Engineer: The target is a PE domain-containing protein from Mycobacteroides.

Target sequence: MSWRNTASAEAQEALDTLLSTSIDLAVQNLQKSDSFIPFAVTVNAGQEHSLLSGAGEDAKQTIATLERELASQKDDLAAYALAYDTYVAALGSDAIEVRLQHREGAAMTVHAPYSKRGSIVEVGDLIAQSTTRTIW

Starting nanobody, numbered sequentially along the chain: QVQLVESGGGMVQPGGSLRLSCAASGFTISDYSMSWVRRAPGKGPEWVSVILRLFGLTSYADSVEGRFTISRDNAKNTLYLQMNSLKPEDTALYYCARRAYPFGRASRYWGQGTQVTVSS

The predicted pose of the binder on its target:
């Protein structure tokens, strides 16, 4: 059953906003560089959005740090997106991976395949899969 | 129907200024990240600037940073590009673009463009 059919309208809007913002931020960085540092975008119960920027050169360590920060805020958050650069062998493509979770229950991983020619980044159709919940 | 209509281009001397406008219809401009892209004669497209949907973040290509400013007026549903200290290499067709990923699908729209010519 698709989360689009069972999640509240508010949860669907929150996840769509987080997903679109995460892809836009990733593309903005890819326009200036061959990769981007992992980051998270959150929305709290008061519908305020925040950006959690990663730091450093080790992507795995940065992702782990962001995950701990998200978990520490779980009582205040309504939803989050965690975004990082990856390669999807099944697609033969680089992709922006966005892990999304809403406190109501929706959890998914989205891949946005992309290619880069100079400063132009082209994003293909998104591929979404349900995933295991992590902080709720 | 989504439409983007650029205007404000023209001929200007080096060092001059122009303000480009992009009038949007069929959607609310503040709901999307918006960008400017240019295509110089004999060259492929070059990204110029973006203003993100959230956080008020803007970014610029290195070649225009410090000289160009992207902004939007939500009441007029219009995106702007203020271009100062123009150089001959800024000569190009400029167009605005909207990007969105509604329902997990990528969508991109852009207008027909407005010509900027910088010459003595």
């Amino acid at each position: 059953m698709s989360w689009r059919n069972t999640a509240s309208a508010e949860a669907q809007e929150a996840l769509d906003t987080l997903l679109s913002t995460s892809i836009d931020l990733a593309v903005q960085n890819l326009q200036k560089s061959d990769s981007f540092i992992p980051f998270a975008v959150t929305v709290n119960a008061g519908q305020e959005h925040s950006l959690l920027s990663g730091a450093g050169e080790d992507a795995k360590q940065t992702i782990a740090t962001l995950e701990r920060e998200l978990a520490s805020q779980k009582d205040d958050l309504a939803a989050y997106a965690l975004a990082y650069d990856t390669y999807v062998a099944a697609l033969g493509s680089d992709a922006i991976e966005v892990r999304l979770q809403h406190r109501e229950g929706a959890a998914m991983t989205v891949h946005a395949p992309y290619s880069k020619r100079g400063s132009i980044v082209e994003v293909g159709d998104l591929i979404a899969q349900s995933t295991t919940r992590t902080i709720w | 129907q989504v439409q983007l209509v650029e205007s404000g281009g023209g001929m200007v001397q080096p060092g001059g200024s122009l303000r480009l406008s992009c009038a949007a219809s069929g959607f609310t401009i503040s709901d999307y990240s918006m960008s400017w892209v240019r295509r110089a004669p004999g060259k492929g497209p070059e990204w110029v600037s973006v203003i993100l949907r959230l956080f008020g973040l803007t970014s610029y290509a290195d070649s225009v940073e410090g000289r160009f400013t992207i902004s939007r007026d939500n009441a007029k549903n219009t995106l702007y590009l203020q271009m100062n200290s123009l150089k001959p290499e800024d000569t190009a067709l400029y167009y605005c673009a909207r990007r969105a990923y509604p329902f997990g699908r990528a969508s991109r729209y852009w207008g027909q463009g407005t010509q900027v010519t910088v010459s003595s």

Analyst: All structures and outcomes here are computed predictions, with no measured affinities behind them.

Engineer: The binder's Ser33, in CDR1, touches and hydrogen-bonds to target Asp24. What does alanine in place of Ser33 do?

Analyst: It is predicted to improve binding, and becomes part of the working design. Ala33 still touches Asp24 without the hydrogen bond, so contacts alone don't explain the gain.

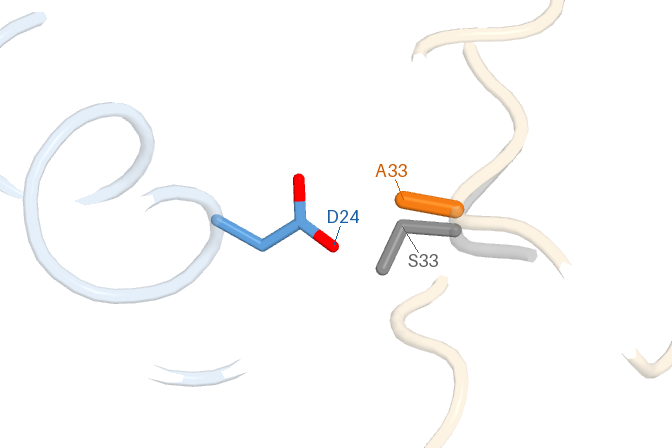
Alanine (orange) in place of Ser33 (gray), beside target Asp24 (blue). Dashes in these pictures mark polar contacts in a single prediction; a bond that most other predictions lack is treated as absent in the text.

Engineer: And serine in place of Ala100, a CDR3 residue with no steady target contact?

Analyst: Predicted binding is essentially unchanged. Serine finds no lasting partner either, and Ala100 stays.

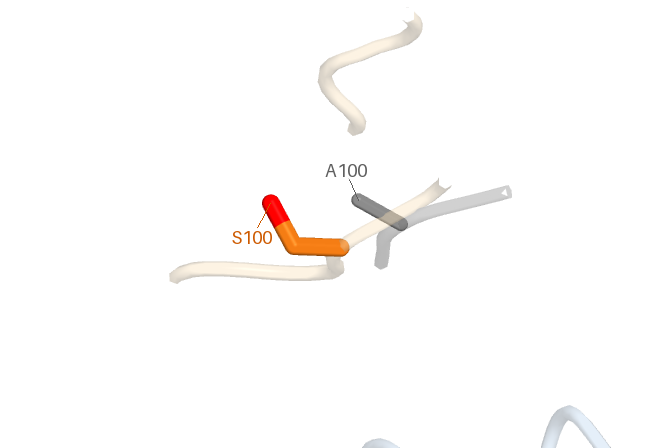
Serine in place of Ala100, with no target residue near enough to draw.

Engineer: In CDR2, Ser59 rests against target Gln28. What about histidine in place of Ser59?

Analyst: That mutant underperforms in silico. Histidine still meets Gln28, but binder Trp47 stops packing against target Ser119, and binder Leu52 loses target Asp24. The larger ring may nudge its neighbors out of position.

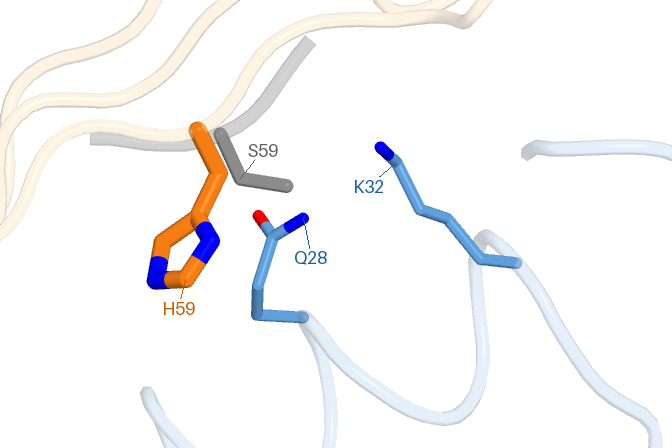
Histidine in place of Ser59, with target Gln28 and Lys32.

Engineer: How about asparagine in place of Leu54, which lies in CDR2 against target Thr21 and His49?

Analyst: It is expected to hurt badly, and no reliable bound arrangement emerges. A polar amide probably cannot reproduce leucine's nonpolar packing.

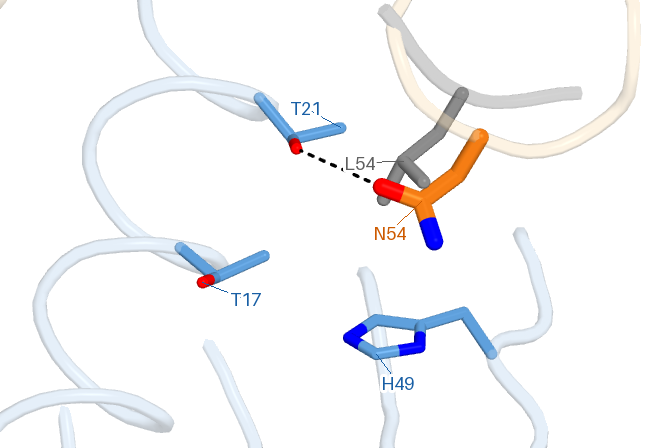
Asparagine in place of Leu54, with target Thr17, Thr21 and His49.

Engineer: Neighboring Phe55 covers the target's strand residues Val41, His49, Ser50 and Leu51. What happens with isoleucine in place of Phe55?

Analyst: It is predicted to impair binding severely, leaving the complex uncertain. Isoleucine is hydrophobic too, so this patch seems to need the ring's reach and flat face.

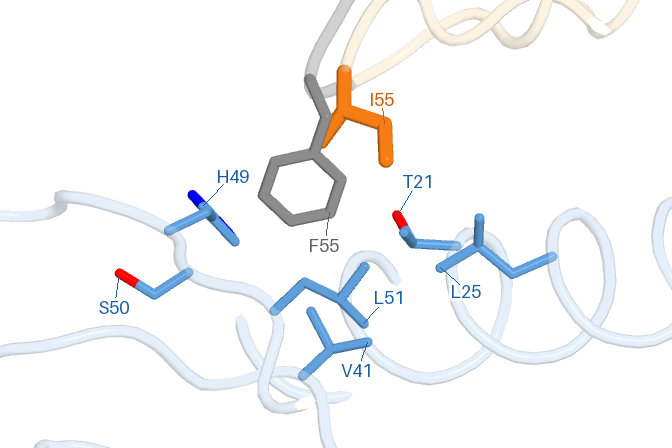
Isoleucine in place of Phe55, with target Val41, His49, Ser50 and Leu51.

Engineer: Take glutamine in place of Arg53, glutamate in place of Ser59 and tyrosine in place of Ala106. In CDR2, Arg53 forms a salt bridge with target Glu13 and touches Thr17, while Ser59 meets Gln28. In CDR3, Ala106 grazes target Val123, Gly124 and Asp125.

Analyst: Together they underperform by a wide margin in silico. With no trustworthy complex and three simultaneous mutations, the blame cannot be assigned.

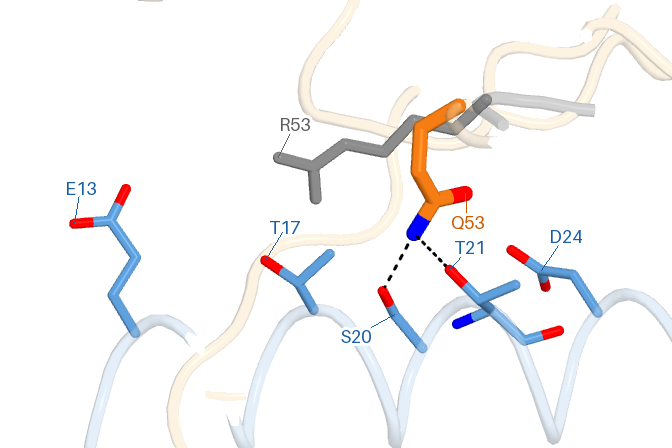
Glutamine in place of Arg53, with target Glu13 and Thr17.

Engineer: What about histidine in place of Ala33, which sits against target Asp24?

Analyst: It is expected to hurt greatly, and the binder cannot be placed with confidence. Since serine and alanine both fit, space here is probably tight.

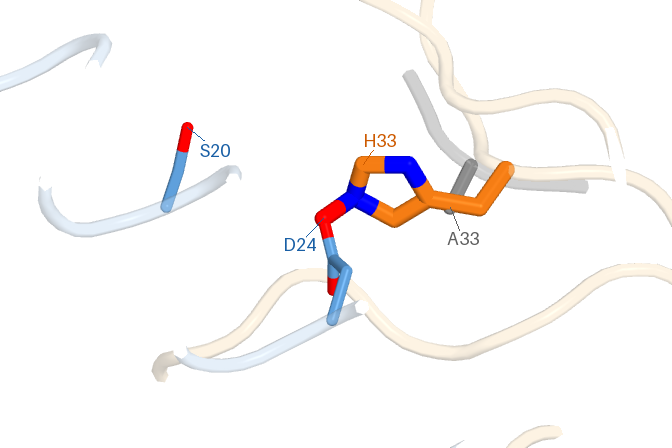
Histidine in place of Ala33, with target Ser20 and Asp24.

Engineer: And arginine in place of Leu54, the contact with target Thr21 and His49?

Analyst: This mutant underperforms heavily in silico, with no dependable binding geometry. Alongside asparagine, it suggests that the site prefers a nonpolar side chain.

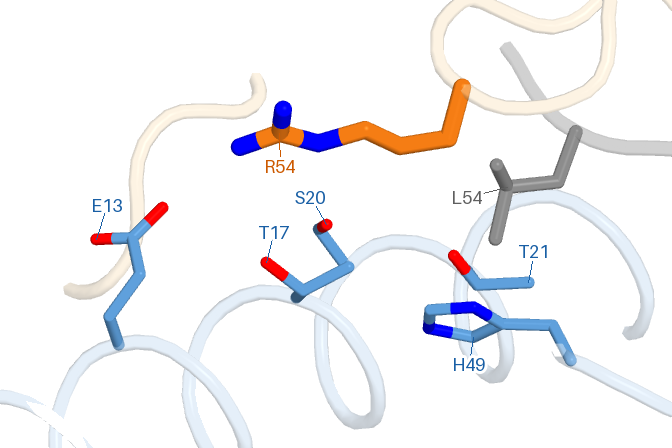
Arginine in place of Leu54, with target Glu13, Thr21 and His49.

Engineer: CDR2's Leu52 lies on the target helix at Asp24, Leu25 and Gln28. How does tyrosine in place of Leu52 fare?

Analyst: It is predicted to impair binding sharply. No convincing complex forms, perhaps because the ring is too bulky to sit against the helix.

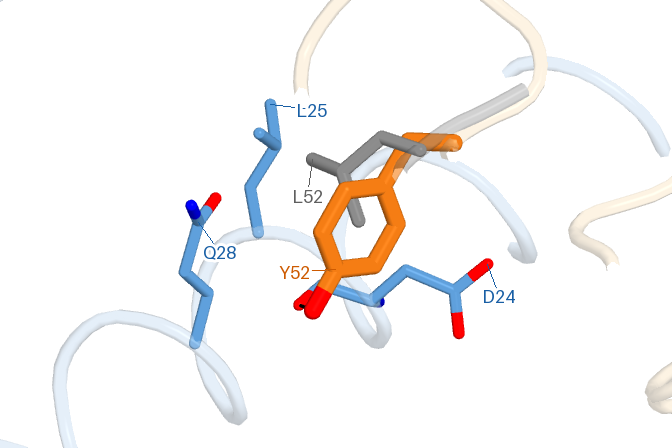
Tyrosine in place of Leu52, with target Asp24, Leu25 and Gln28.

Engineer: And arginine in place of Leu52, against that same patch?

Analyst: It too is expected to hurt badly, and its contacts are uncertain. Both replacements are longer and more polar, which points to a need for compact hydrophobic packing.

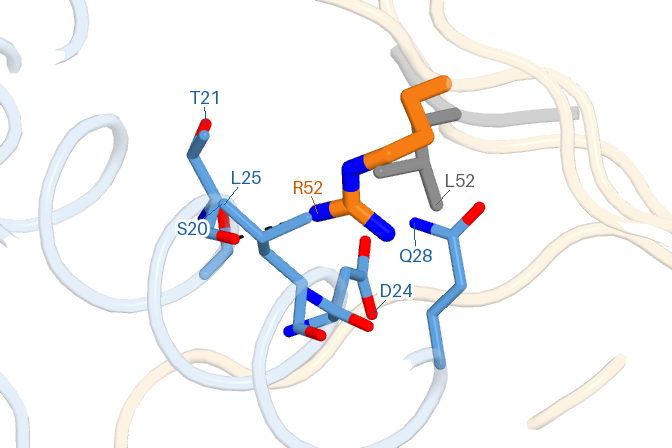
Arginine in place of Leu52, with target Thr21, Asp24, Leu25 and Gln28.

Engineer: In CDR3, consider threonine in place of Tyr101, tryptophan in place of Pro102 and tyrosine in place of Ala106. Tyr101 contacts target Ile23, Asp24 and Val123, Pro102 brushes Leu126, and Ala106 skims Val123 through Asp125.

Analyst: The combination underperforms in silico. Thr101 touches only target Ser20, Trp102 grazes Asp16 and Leu126, and Tyr106 settles against Ile23 and Val123. Losing the ring at 101 may outweigh the new packing, though no mutation is isolated.

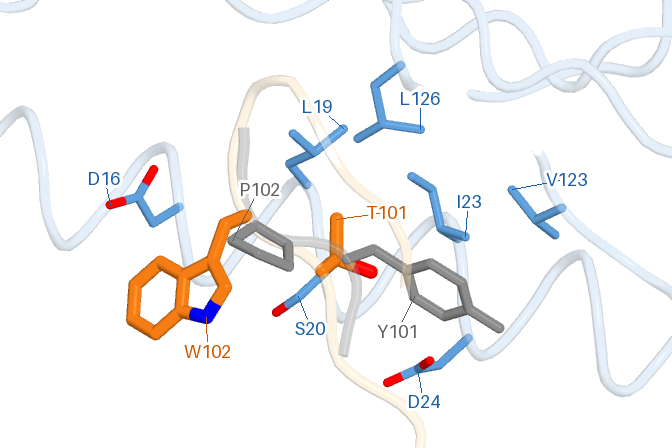
Threonine in place of Tyr101 and tryptophan in place of Pro102, with target Asp16, Ser20, Ile23 and Leu126.

Engineer: What about glycine in place of Arg99, tyrosine in place of Phe103 and asparagine in place of Arg105? Arg99 lightly touches target Asp24, Val27 and Gln31, and Arg105 brushes Asp125. Phe103 nestles among target Met1, Trp3, Asp16, Leu19, Leu100, Met108 and Val110.

Analyst: They are predicted to impair binding greatly and yield no reliable complex. A floppier CDR3, lost positive charge or a buried hydroxyl could each contribute.

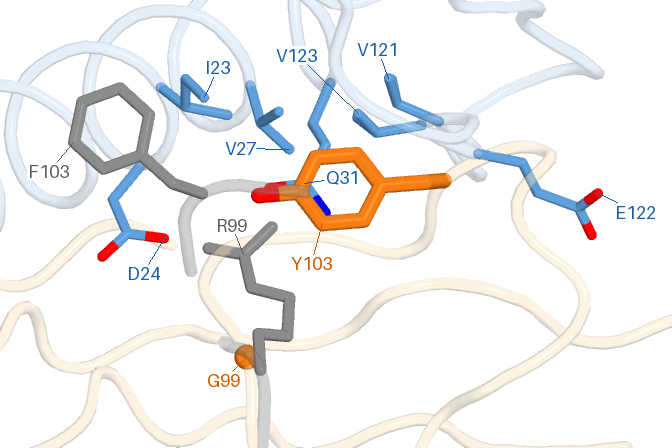
Tyrosine in place of Phe103 and glycine in place of Arg99, laid onto the earlier design's pose, with target Asp24, Val27, Gln31 and Val123.

Engineer: How about valine in place of Ala106, which only just reaches target Val123, Gly124 and Asp125?

Analyst: It far outperforms the working design in silico and is carried forward. Val106 presses against Val123 and Gly124 and makes a backbone hydrogen bond to Asp125. Binder Gly104 gains a backbone-to-backbone hydrogen bond with target Leu126, while binder Tyr101 touches Leu126 and hydrogen-bonds to Asp24. Phe103 gives up target Trp3, Leu19 and Met108. Valine favors an extended backbone, which may align CDR3 with this stretch of the target.

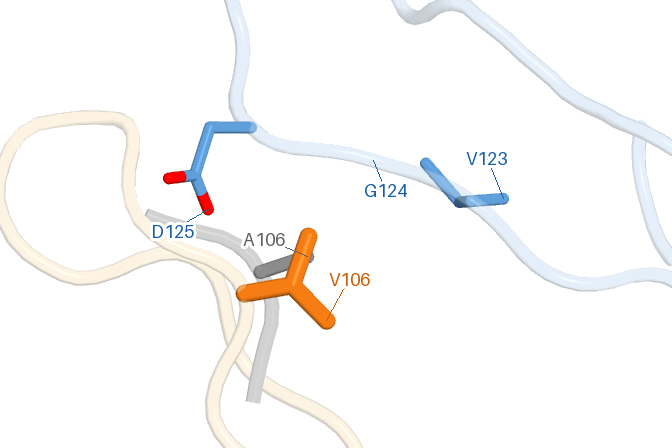
Valine in place of Ala106, with target Val123, Gly124 and Asp125.

Engineer: And asparagine in place of Thr58, a CDR2 residue that grazes target Gln28?

Analyst: It performs about the same in silico. Asparagine holds no steady contact, suggesting a peripheral position, and Thr58 stays.

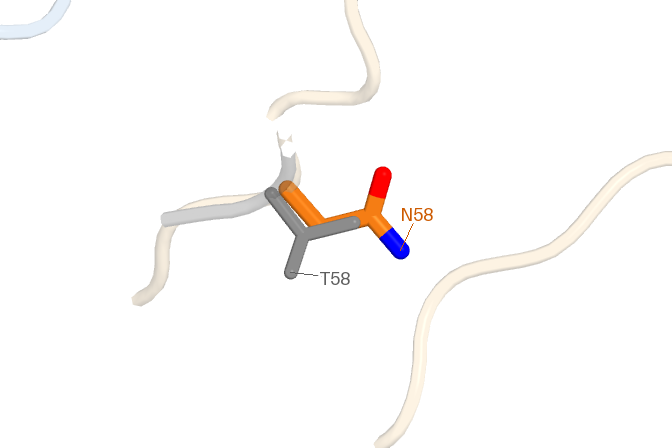
Asparagine in place of Thr58, with no target residue near enough to draw.

Engineer: What does glutamate in place of Gly104 do, given glycine's backbone bond with target Leu126?

Analyst: It is expected to hurt severely. That bond disappears, and glutamate finds no stable partner. Binder Tyr101 trades packing against Leu126 for Asp24, while Arg105 and Val106 lose their packing against target Asp125 and Gly124, respectively. The loop may need glycine's flexibility, or the new charge may be repelled by Asp125.

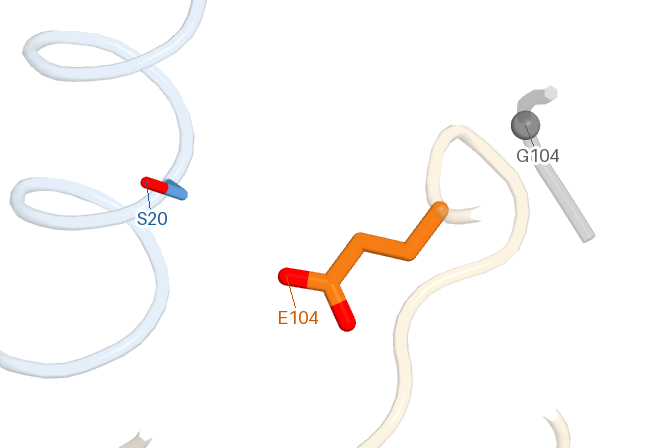
Glutamate in place of Gly104, with the old binder laid onto the new pose and target Ser20 shown.

Engineer: Take threonine in place of Val50, tyrosine in place of Phe103 and methionine in place of Val106. CDR2's Val50 contacts target Gln28, Phe103 now just brushes Arg4, and Val106 holds Val123 through Asp125.

Analyst: This mutant underperforms greatly in silico. Thr50 only grazes target Gln28 and Gln31, and Tyr103 skims Met1 and Arg4. Met106 keeps only Val123, and binder Arg105 loses Asp125. A loosened CDR3 is plausible, but the mutations' effects cannot be separated.

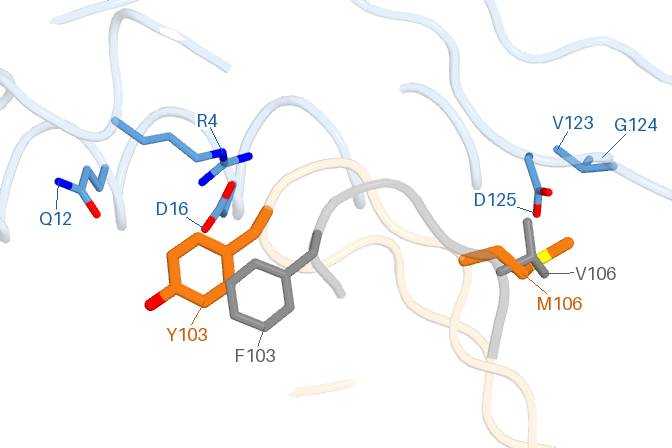
Methionine in place of Val106 and tyrosine in place of Phe103, with target Arg4, Val123, Gly124 and Asp125.

Engineer: What about serine in place of Val50, alanine in place of Arg53 and lysine in place of Arg105? Val50 meets target Gln28, Arg53 now only skims Thr17, Ser20 and Thr21, and Arg105 rests on Asp125.

Analyst: They are predicted to improve binding, and all three join the working design. Ser50 hydrogen-bonds to Gln28, including through backbone, Ala53 has no steady contact, and Lys105 keeps Asp125. Binder Leu57 gains a backbone hydrogen bond to Gln28, Phe55 reaches target Thr21, and Arg99 settles on target Val27. Better polar pairing around Gln28 may be responsible, though no single mutation can be credited.

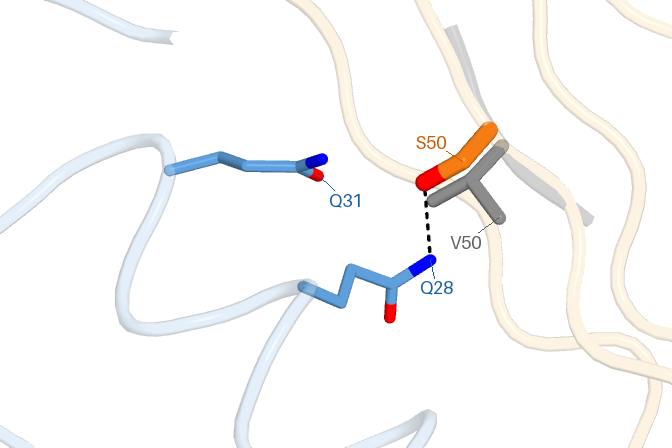
Serine in place of Val50, with target Gln28 and Gln31.

Engineer: And arginine in place of Tyr101, which touches target Ser20, Ile23 and Leu126 and hydrogen-bonds to Asp24?

Analyst: It is expected to hurt. Arginine merely brushes target Asp16, Thr17 and Ser20. Binder Pro102 picks up Leu19 and Ser20, and Phe103 picks up Trp3, but the backbone bonds to Asp125 and Leu126 vanish, along with Val106's contact with Gly124. Tyrosine's ring probably braces the loop between the helix and that stretch.

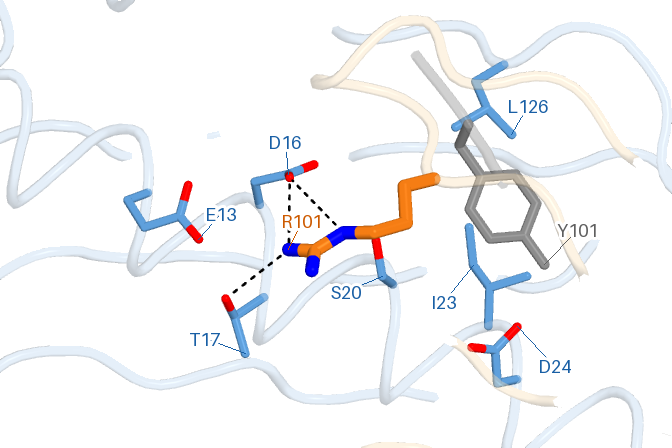
Arginine in place of Tyr101, with target Ser20, Ile23, Asp24 and Leu126.

Engineer: Which design ranks highest overall?

Analyst: The one carrying Ala33, Ser50, Ala53, Lys105 and Val106. It far outperforms the start in silico, and its interface is confidently predicted.

Final sequence: QVQLVESGGGMVQPGGSLRLSCAASGFTISDYAMSWVRRAPGKGPEWVSSILALFGLTSYADSVEGRFTISRDNAKNTLYLQMNSLKPEDTALYYCARRAYPFGKVSRYWGQGTQVTVSS

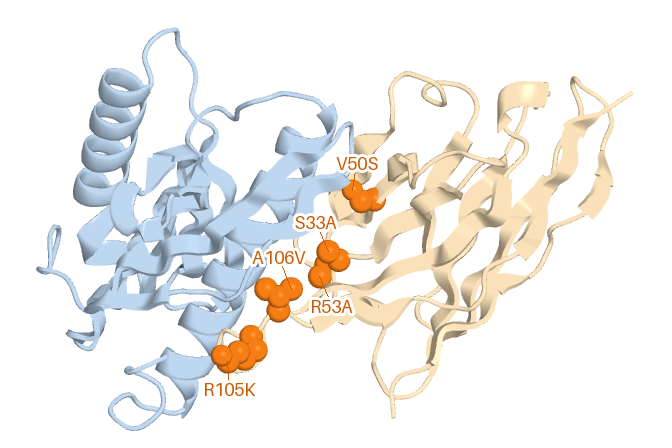
The final complex, with the target pale blue, the binder pale orange and side chains that differ from the start as orange spheres.

Engineer: So what does this target want from a binder?

Analyst: The predictions favor well-fitted hydrophobic side chains in CDR2: Leu52 on the target helix, Leu54 against Thr21 and His49, and aromatic Phe55 across the strands. They favor small residues at binder positions 33 and 59, and possibly a hydrogen-bonding one at 50, facing target Gln28.

In CDR3, they favor Tyr101 spanning the helix and target Leu126, with Gly104 and Val106 making backbone bonds to Leu126 and Asp125. Binder Arg99 adds a salt bridge to target Asp24. The framework is never varied, but in the model its Trp47 engages target Gln31, Lys32 and Ser119, while its Asp62 and Glu65 pair with Lys32.

The predictions disfavor bulk at 33 or 59, long or polar replacements for Leu52 and Leu54, loss of the rings at 55 or 101, and glutamate at 104.